Interviewer: The target is a ricin B lectin domain-containing protein from Malacalcyonacea, and the binder is a 91-residue minibinder.

Target: MALQTPPGCFFVQNRFNGHVLQIESETSNVSLRPKSDNASGDQLWYKDGNFIKSKHNNLALTMNPGMAVTGAKLYVACCQWSPYQKWITKQKCRIANHMEQCLVLQTDDSSNVRVKLEHWNDDPKQLWDFVPVGKKTTSEERISLLSTTTEI

Starting design: NRAARRLEALNRQMEEAFDRAIDAYYENGRSKKVLERKLREAAYEAREMMRKHPQFRAILLQNFRKLALEVVRHFGLSESFFNELMSIASQ

In silico complex, binder last:
Amino acid sequence: MALQTPPGCFFVQNRFNGHVLQIESETSNVSLRPKSDNASGDQLWYKDGNFIKSKHNNLALTMNPGMAVTGAKLYVACCQWSPYQKWITKQKCRIANHMEQCLVLQTDDSSNVRVKLEHWNDDPKQLWDFVPVGKKTTSEERISLLSTTTEI
Amino acid sequence: NRAARRLEALNRQMEEAFDRAIDAYYENGRSKKVLERKLREAAYEAREMMRKHPQFRAILLQNFRKLALEVVRHFGLSESFFNELMSIASQ
Repeated sequence: MALQTPPGCFFVQNRFNGHVLQIESETSNVSLRPKSDNASGDQLWYKDGNFIKSKHNNLALTMNPGMAVTGAKLYVACCQWSPYQKWITKQKCRIANHMEQCLVLQTDDSSNVRVKLEHWNDDPKQLWDFVPVGKKTTSEERISLLSTTTEI
Repeated sequence: NRAARRLEALNRQMEEAFDRAIDAYYENGRSKKVLERKLREAAYEAREMMRKHPQFRAILLQNFRKLALEVVRHFGLSESFFNELMSIASQ
């Protein structure tokens, strides 16, 4: 089971709303925010095996231990050999927890700021792109964002 | 240092065995029977690893216990099955 990402640093961008994963450095929580062209470290991630690590502080994207329920929250924590910090890509567009593969990353529809784990479904809120650093929002990216909004 | 790097590689090998067990569970229709079989295989592999590297036995057994407990609890496997895994690994 593989985590398939581009090399180097990337944004983790939601196809539904165009926002990207960001760490909240004061709390270590993970939220969804508009993409910043300044490419600050708190919106940048990199792959290390099956870990997705923050460029800001090298902490790993982590699911709350023992949670197999909808609404499980995400945060960053010290990288260690824990199944709660391991991720895989499904169909190149969904990000599933390796230990609980029925749970995938999804945006919270109501606020566009929250990210959570949810059961796999057909919702475009569960579709993500790994966008390399230095790649500008292009016609393809704008069209993809528009297509996600109009094609739902 | 060299000893630390060797221990790290052994722990990674142990983790990969648990990863294979988790993969097999999902690949076989979420079969707890398949998961348990693969976890027993991981325990035998850990036993052999500790026999080949007795200088790391205590640390390796501690790590095996941690991983086994996490998996057993997550998938709702029995305490008696956890004890079986520990019995295999510690031989």

How does the binder sit?

Designer: Its helix 1 runs along the target's loops: E8, N11 and E15 meet target W81, E15 and D19 form salt bridges with target K86, and I22, D23 and Y26 cover the target's H98 to Q101 stretch. From helix 3, V71, H74 and F75 surround target M99. All structures and binding effects here are computed predictions, not laboratory measurements.

Interviewer: Each round modifies the best design so far, the baseline. What does D23->F do?

Designer: Predicted binding is far weaker. In helix 1, D23 touches target M1 and hydrogen-bonds to target H98. Phenylalanine is bulkier and cannot make that bond, which may explain why the variant has no reliable placement.

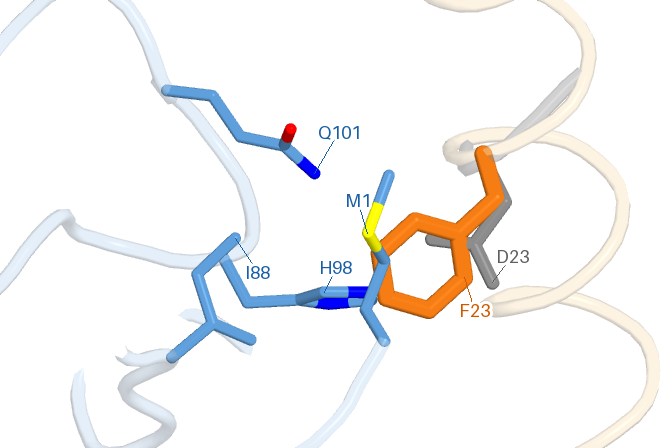
D23->F laid onto the earlier pose, with the old side chain gray, the new one orange, and target M1, I88, H98 and Q101 blue. Throughout, dashed lines are the polar contacts of just the one model drawn; the text counts only contacts that most of the models share.

Interviewer: And H74->R, in helix 3?

Designer: It is predicted to be harmful. Arginine stays against target M99 and gains a hydrogen bond to target Y84, but loses histidine's bond to target E100. The longer side chain may fit this spot less well.

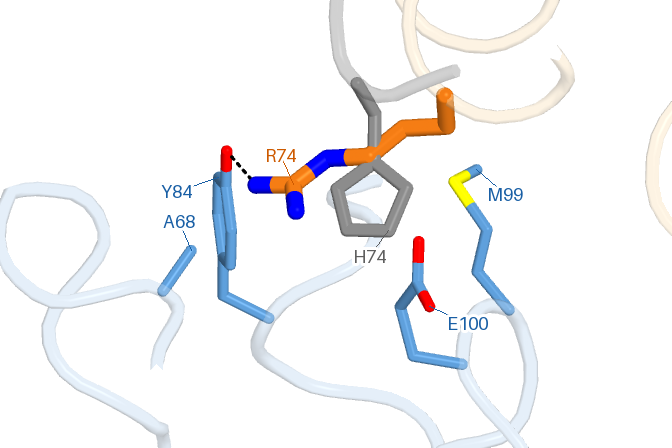
H74->R beside target A68, Y84, M99 and E100.

Interviewer: What about N11->Q with D23->P?

Designer: The predicted effect is strongly negative. No dependable pose emerges to show what becomes of the contacts with target W81, M1 and H98. Proline could disrupt helix 1, though this round doesn't separate the substitutions.

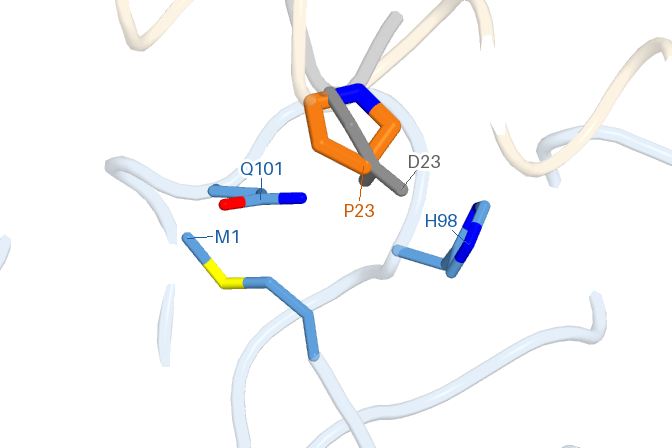
D23->P near target M1, H98 and Q101.

Interviewer: How does H74->N fare?

Designer: That variant is predicted to bind more weakly. Like histidine, asparagine touches target M99 and hydrogen-bonds to target E100, so the contacts don't explain the loss.

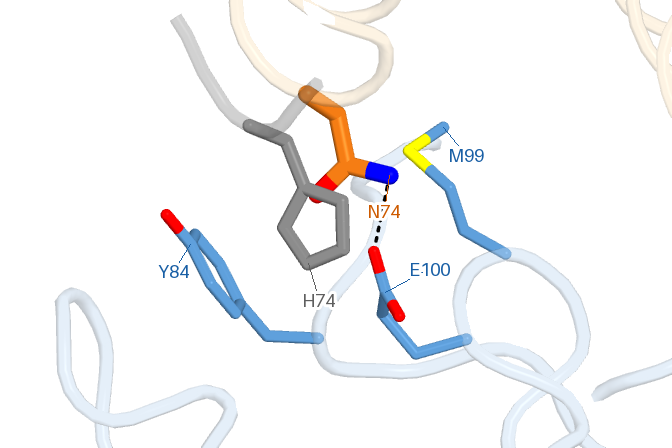
H74->N with target Y84, M99 and E100.

Interviewer: And N11->Q with V71->I?

Designer: The pair is predicted to boost binding and becomes the baseline. Binder Q11 rests on target W81, as asparagine does. In helix 3, I71 keeps valine's contact with target M99 and also reaches target P83. Its extra carbon may improve hydrophobic packing, but neither substitution is tested alone.

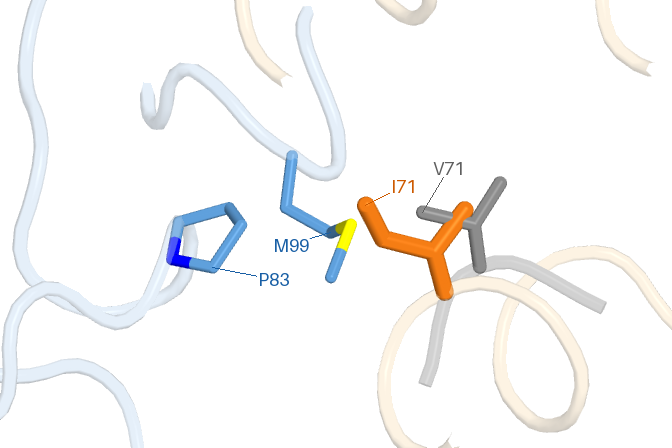
V71->I beside target P83 and M99.

Interviewer: What happens with E15->V and K66->D?

Designer: They are predicted to diminish binding greatly. Binder V15 still touches target W81 and K86 but cannot form the salt bridge. In helix 3, K66 hydrogen-bonds to the side chain and backbone of target Q80, whereas D66 makes no lasting contact. Binder I71 also loses target M99, and new packing by binder L67 and E70 apparently doesn't compensate. Either substitution could be responsible.

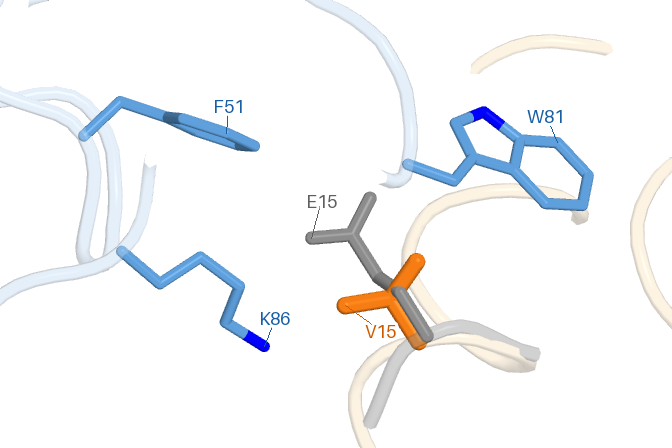
E15->V with target F51, W81 and K86.

Interviewer: And E70->A with H74->K?

Designer: Predicted binding is much weaker. In the baseline's helix 3, E70 hydrogen-bonds to target S82, and H74 to target Y84 and E100. The variant cannot be placed with confidence, perhaps because alanine offers no side-chain hydrogen bond and lysine cannot mimic histidine's geometry.

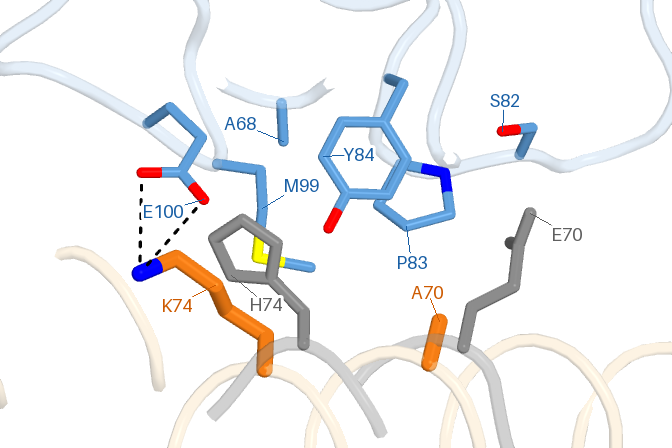
H74->K and E70->A among target A68, S82, P83, Y84, M99 and E100.

Interviewer: What does I22->N do in helix 1?

Designer: It is predicted to be very harmful. Binder I22 nestles against target P83, H98 and M99, and with asparagine the pose becomes uncertain. A polar amide probably suits that largely nonpolar patch poorly.

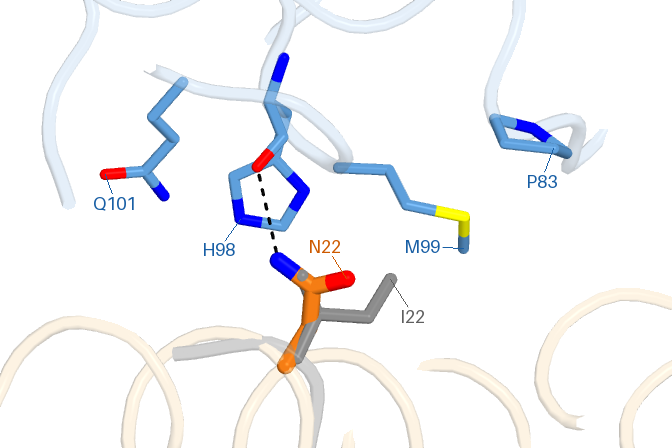
I22->N near target P83, H98, M99 and Q101.

Interviewer: And I22->E?

Designer: The predicted effect is again strongly negative, with no trustworthy pose. Putting a charge where isoleucine packs would likely mean stripping water from it at considerable cost.

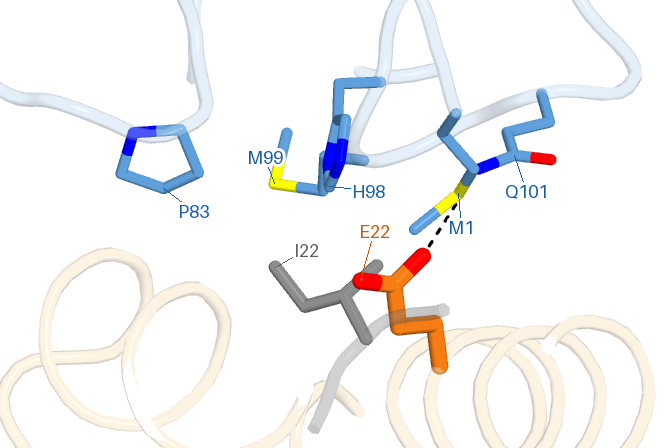
I22->E with target M1, P83, H98, M99 and Q101.

Interviewer: How about E15->W with I22->A?

Designer: This variant is predicted to bind far more weakly, and its placement is unresolved. Tryptophan replaces the salt bridge to target K86 with a bulky ring, while alanine removes most of the side chain that meets target P83, H98 and M99. Their separate effects are unknown.

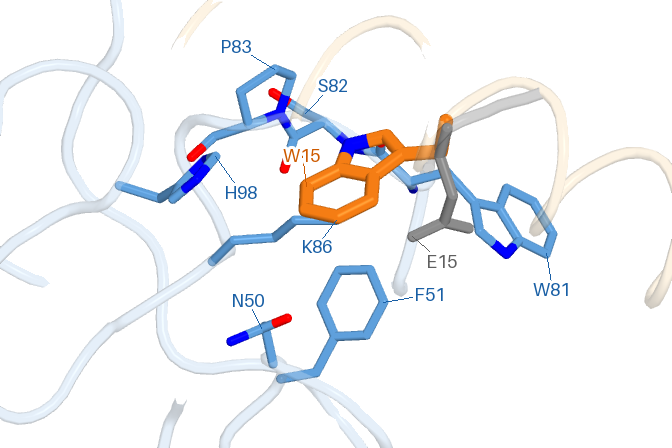
E15->W laid onto the earlier pose, near target N50, F51, W81 and K86.

Interviewer: And L67->V, in helix 3?

Designer: It is predicted to be helpful, and V67 joins Q11 and I71 in the baseline. Leucine and the smaller valine both lie against target P83, so the contacts leave the gain unexplained.

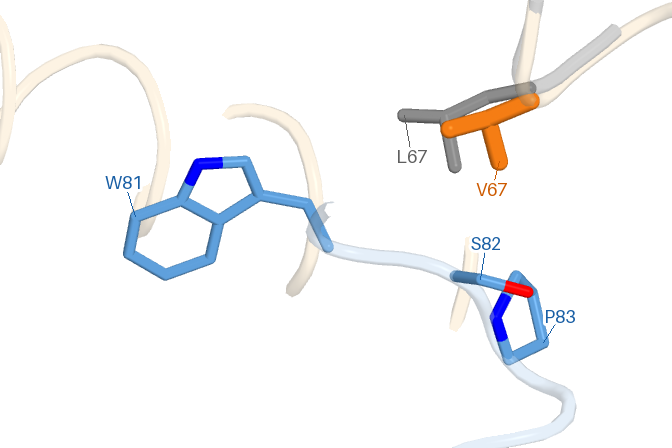
L67->V beside target W81, S82 and P83.

Interviewer: What comes of M50->I with H74->F?

Designer: Together they are predicted to diminish binding sharply. Position 50, in helix 2, has no stable target contact either way. Binder F74 touches target M99 and E100 but lacks histidine's hydrogen bonds to target Y84 and E100. That is a plausible cause, although packing also shifts elsewhere and I50 could affect the fold.

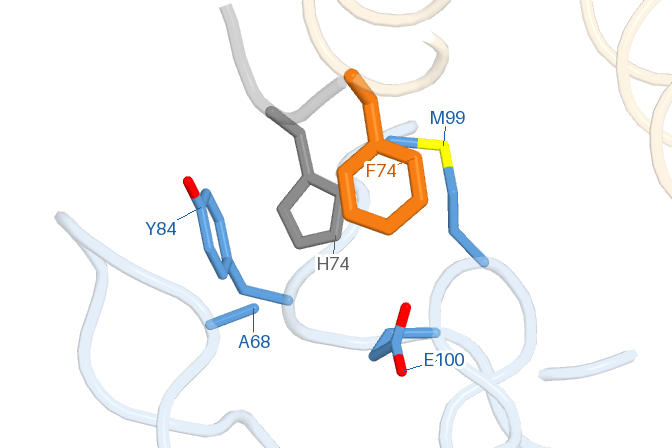
H74->F with target A68, Y84, M99 and E100.

Interviewer: And Y26->H with H74->Q?

Designer: The pair is predicted to be harmless but no real gain, so the baseline stays. Binder Y26 hydrogen-bonds to the backbone of target M99 and Q101, and H26 keeps only the M99 bond. Binder Q74 retains the bond to target Y84 and trades target E100 for the backbone of target A68, while binder R30 gains a salt bridge to E100. The gains and losses may cancel.

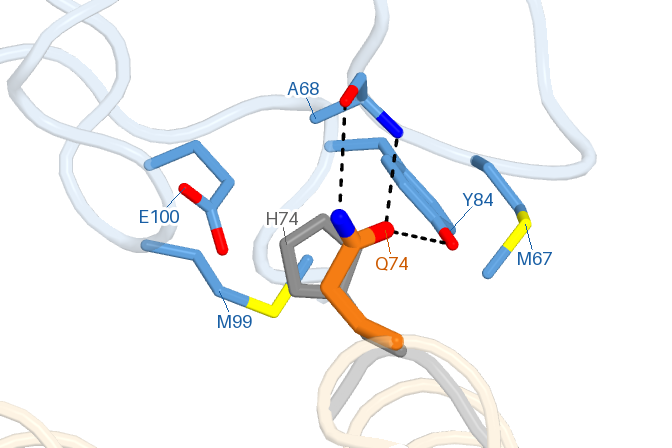
H74->Q among target M67, A68, Y84, M99 and E100.

Interviewer: What about E15->F with I22->T?

Designer: Predicted binding is about the same, and neither is kept. Binder F15 holds on to target W81 but loses target F51 and K86. Binder T22 keeps target H98 and gives up target P83. Threonine branches near the backbone like isoleucine, which may make it more tolerable than asparagine or glutamate, though F15 could be masking a cost.

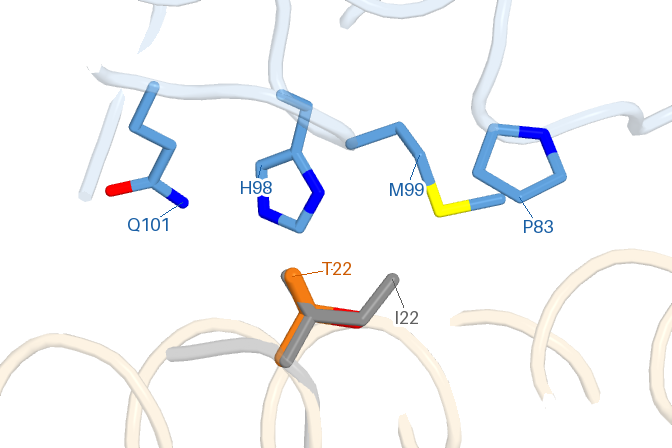
I22->T near target P83, H98, M99 and Q101.

Interviewer: And E15->S?

Designer: Predicted binding is far stronger, making this the baseline. Serine gives up the salt bridge and the contact with target F51, stays against target W81, and hydrogen-bonds to target K86 through both side chain and backbone. Binder K66 also gains a bond to target Q80, although binder E8 comes close to the like-charged target D48. A small polar residue may let helix 1 settle better while binder D19 still pairs with target K86.

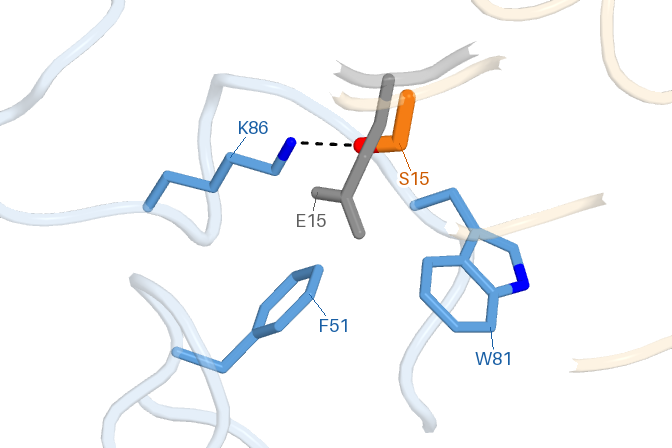
E15->S beside target F51, W81 and K86.

Interviewer: What do F18->Q and K66->N do?

Designer: The predicted effect is neutral, so the baseline stands. Position 18, in helix 1, makes no persistent target contact before or after. Binder N66 lets go of target Q80 and binder S15 loses its backbone bond, perhaps offset by new packing against target M99 and W81. The Q80 contact therefore looks dispensable here.

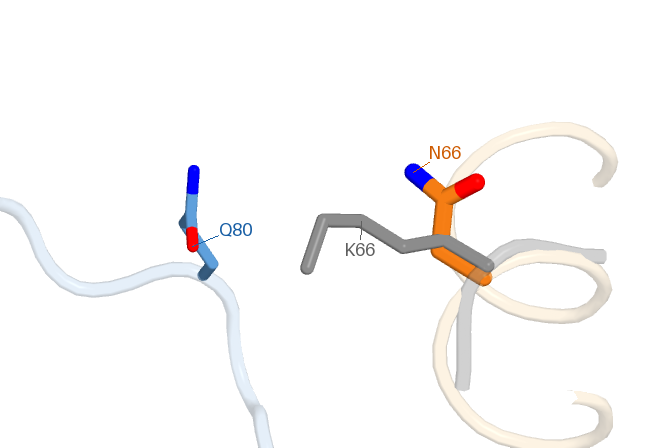
K66->N with target Q80.

Interviewer: Which design is best overall?

Designer: The one carrying N11->Q, E15->S, L67->V and V71->I. It is predicted to bind far more tightly than the start, with a confidently modelled interface.

Final design: NRAARRLEALQRQMSEAFDRAIDAYYENGRSKKVLERKLREAAYEAREMMRKHPQFRAILLQNFRKVALEIVRHFGLSESFFNELMSIASQ

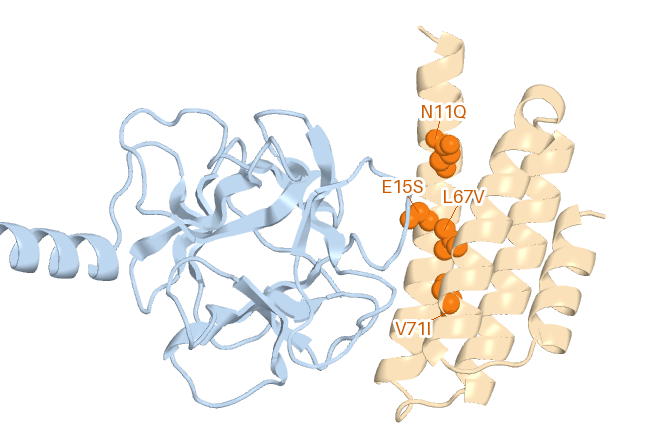
The final complex, with the target pale blue, the binder pale orange, and side chains that differ from the start as orange spheres.

Interviewer: So what does this target want from a binder?

Designer: The predictions favor two helices combining compact packing with well-placed hydrogen bonds. On helix 1, that means Q11 and R12 against target W81, a small serine at 15 and an acidic D19 for target K86, D23 bonding to target H98, and Y26 reaching the target's backbone. They favor branched hydrophobic residues at binder positions 22, 67 and 71 around target P83, with binder I71 and F75 covering target M99. At binder position 74 they favor histidine, linking target Y84 and E100, with glutamine tolerated in one pairing.

They argue against asparagine or glutamate at 22, phenylalanine at 23, and arginine or asparagine at 74. Proline at 23, lysine or phenylalanine at 74, and removing binder E70's bond to target S82 also look risky, though that evidence comes only from paired substitutions.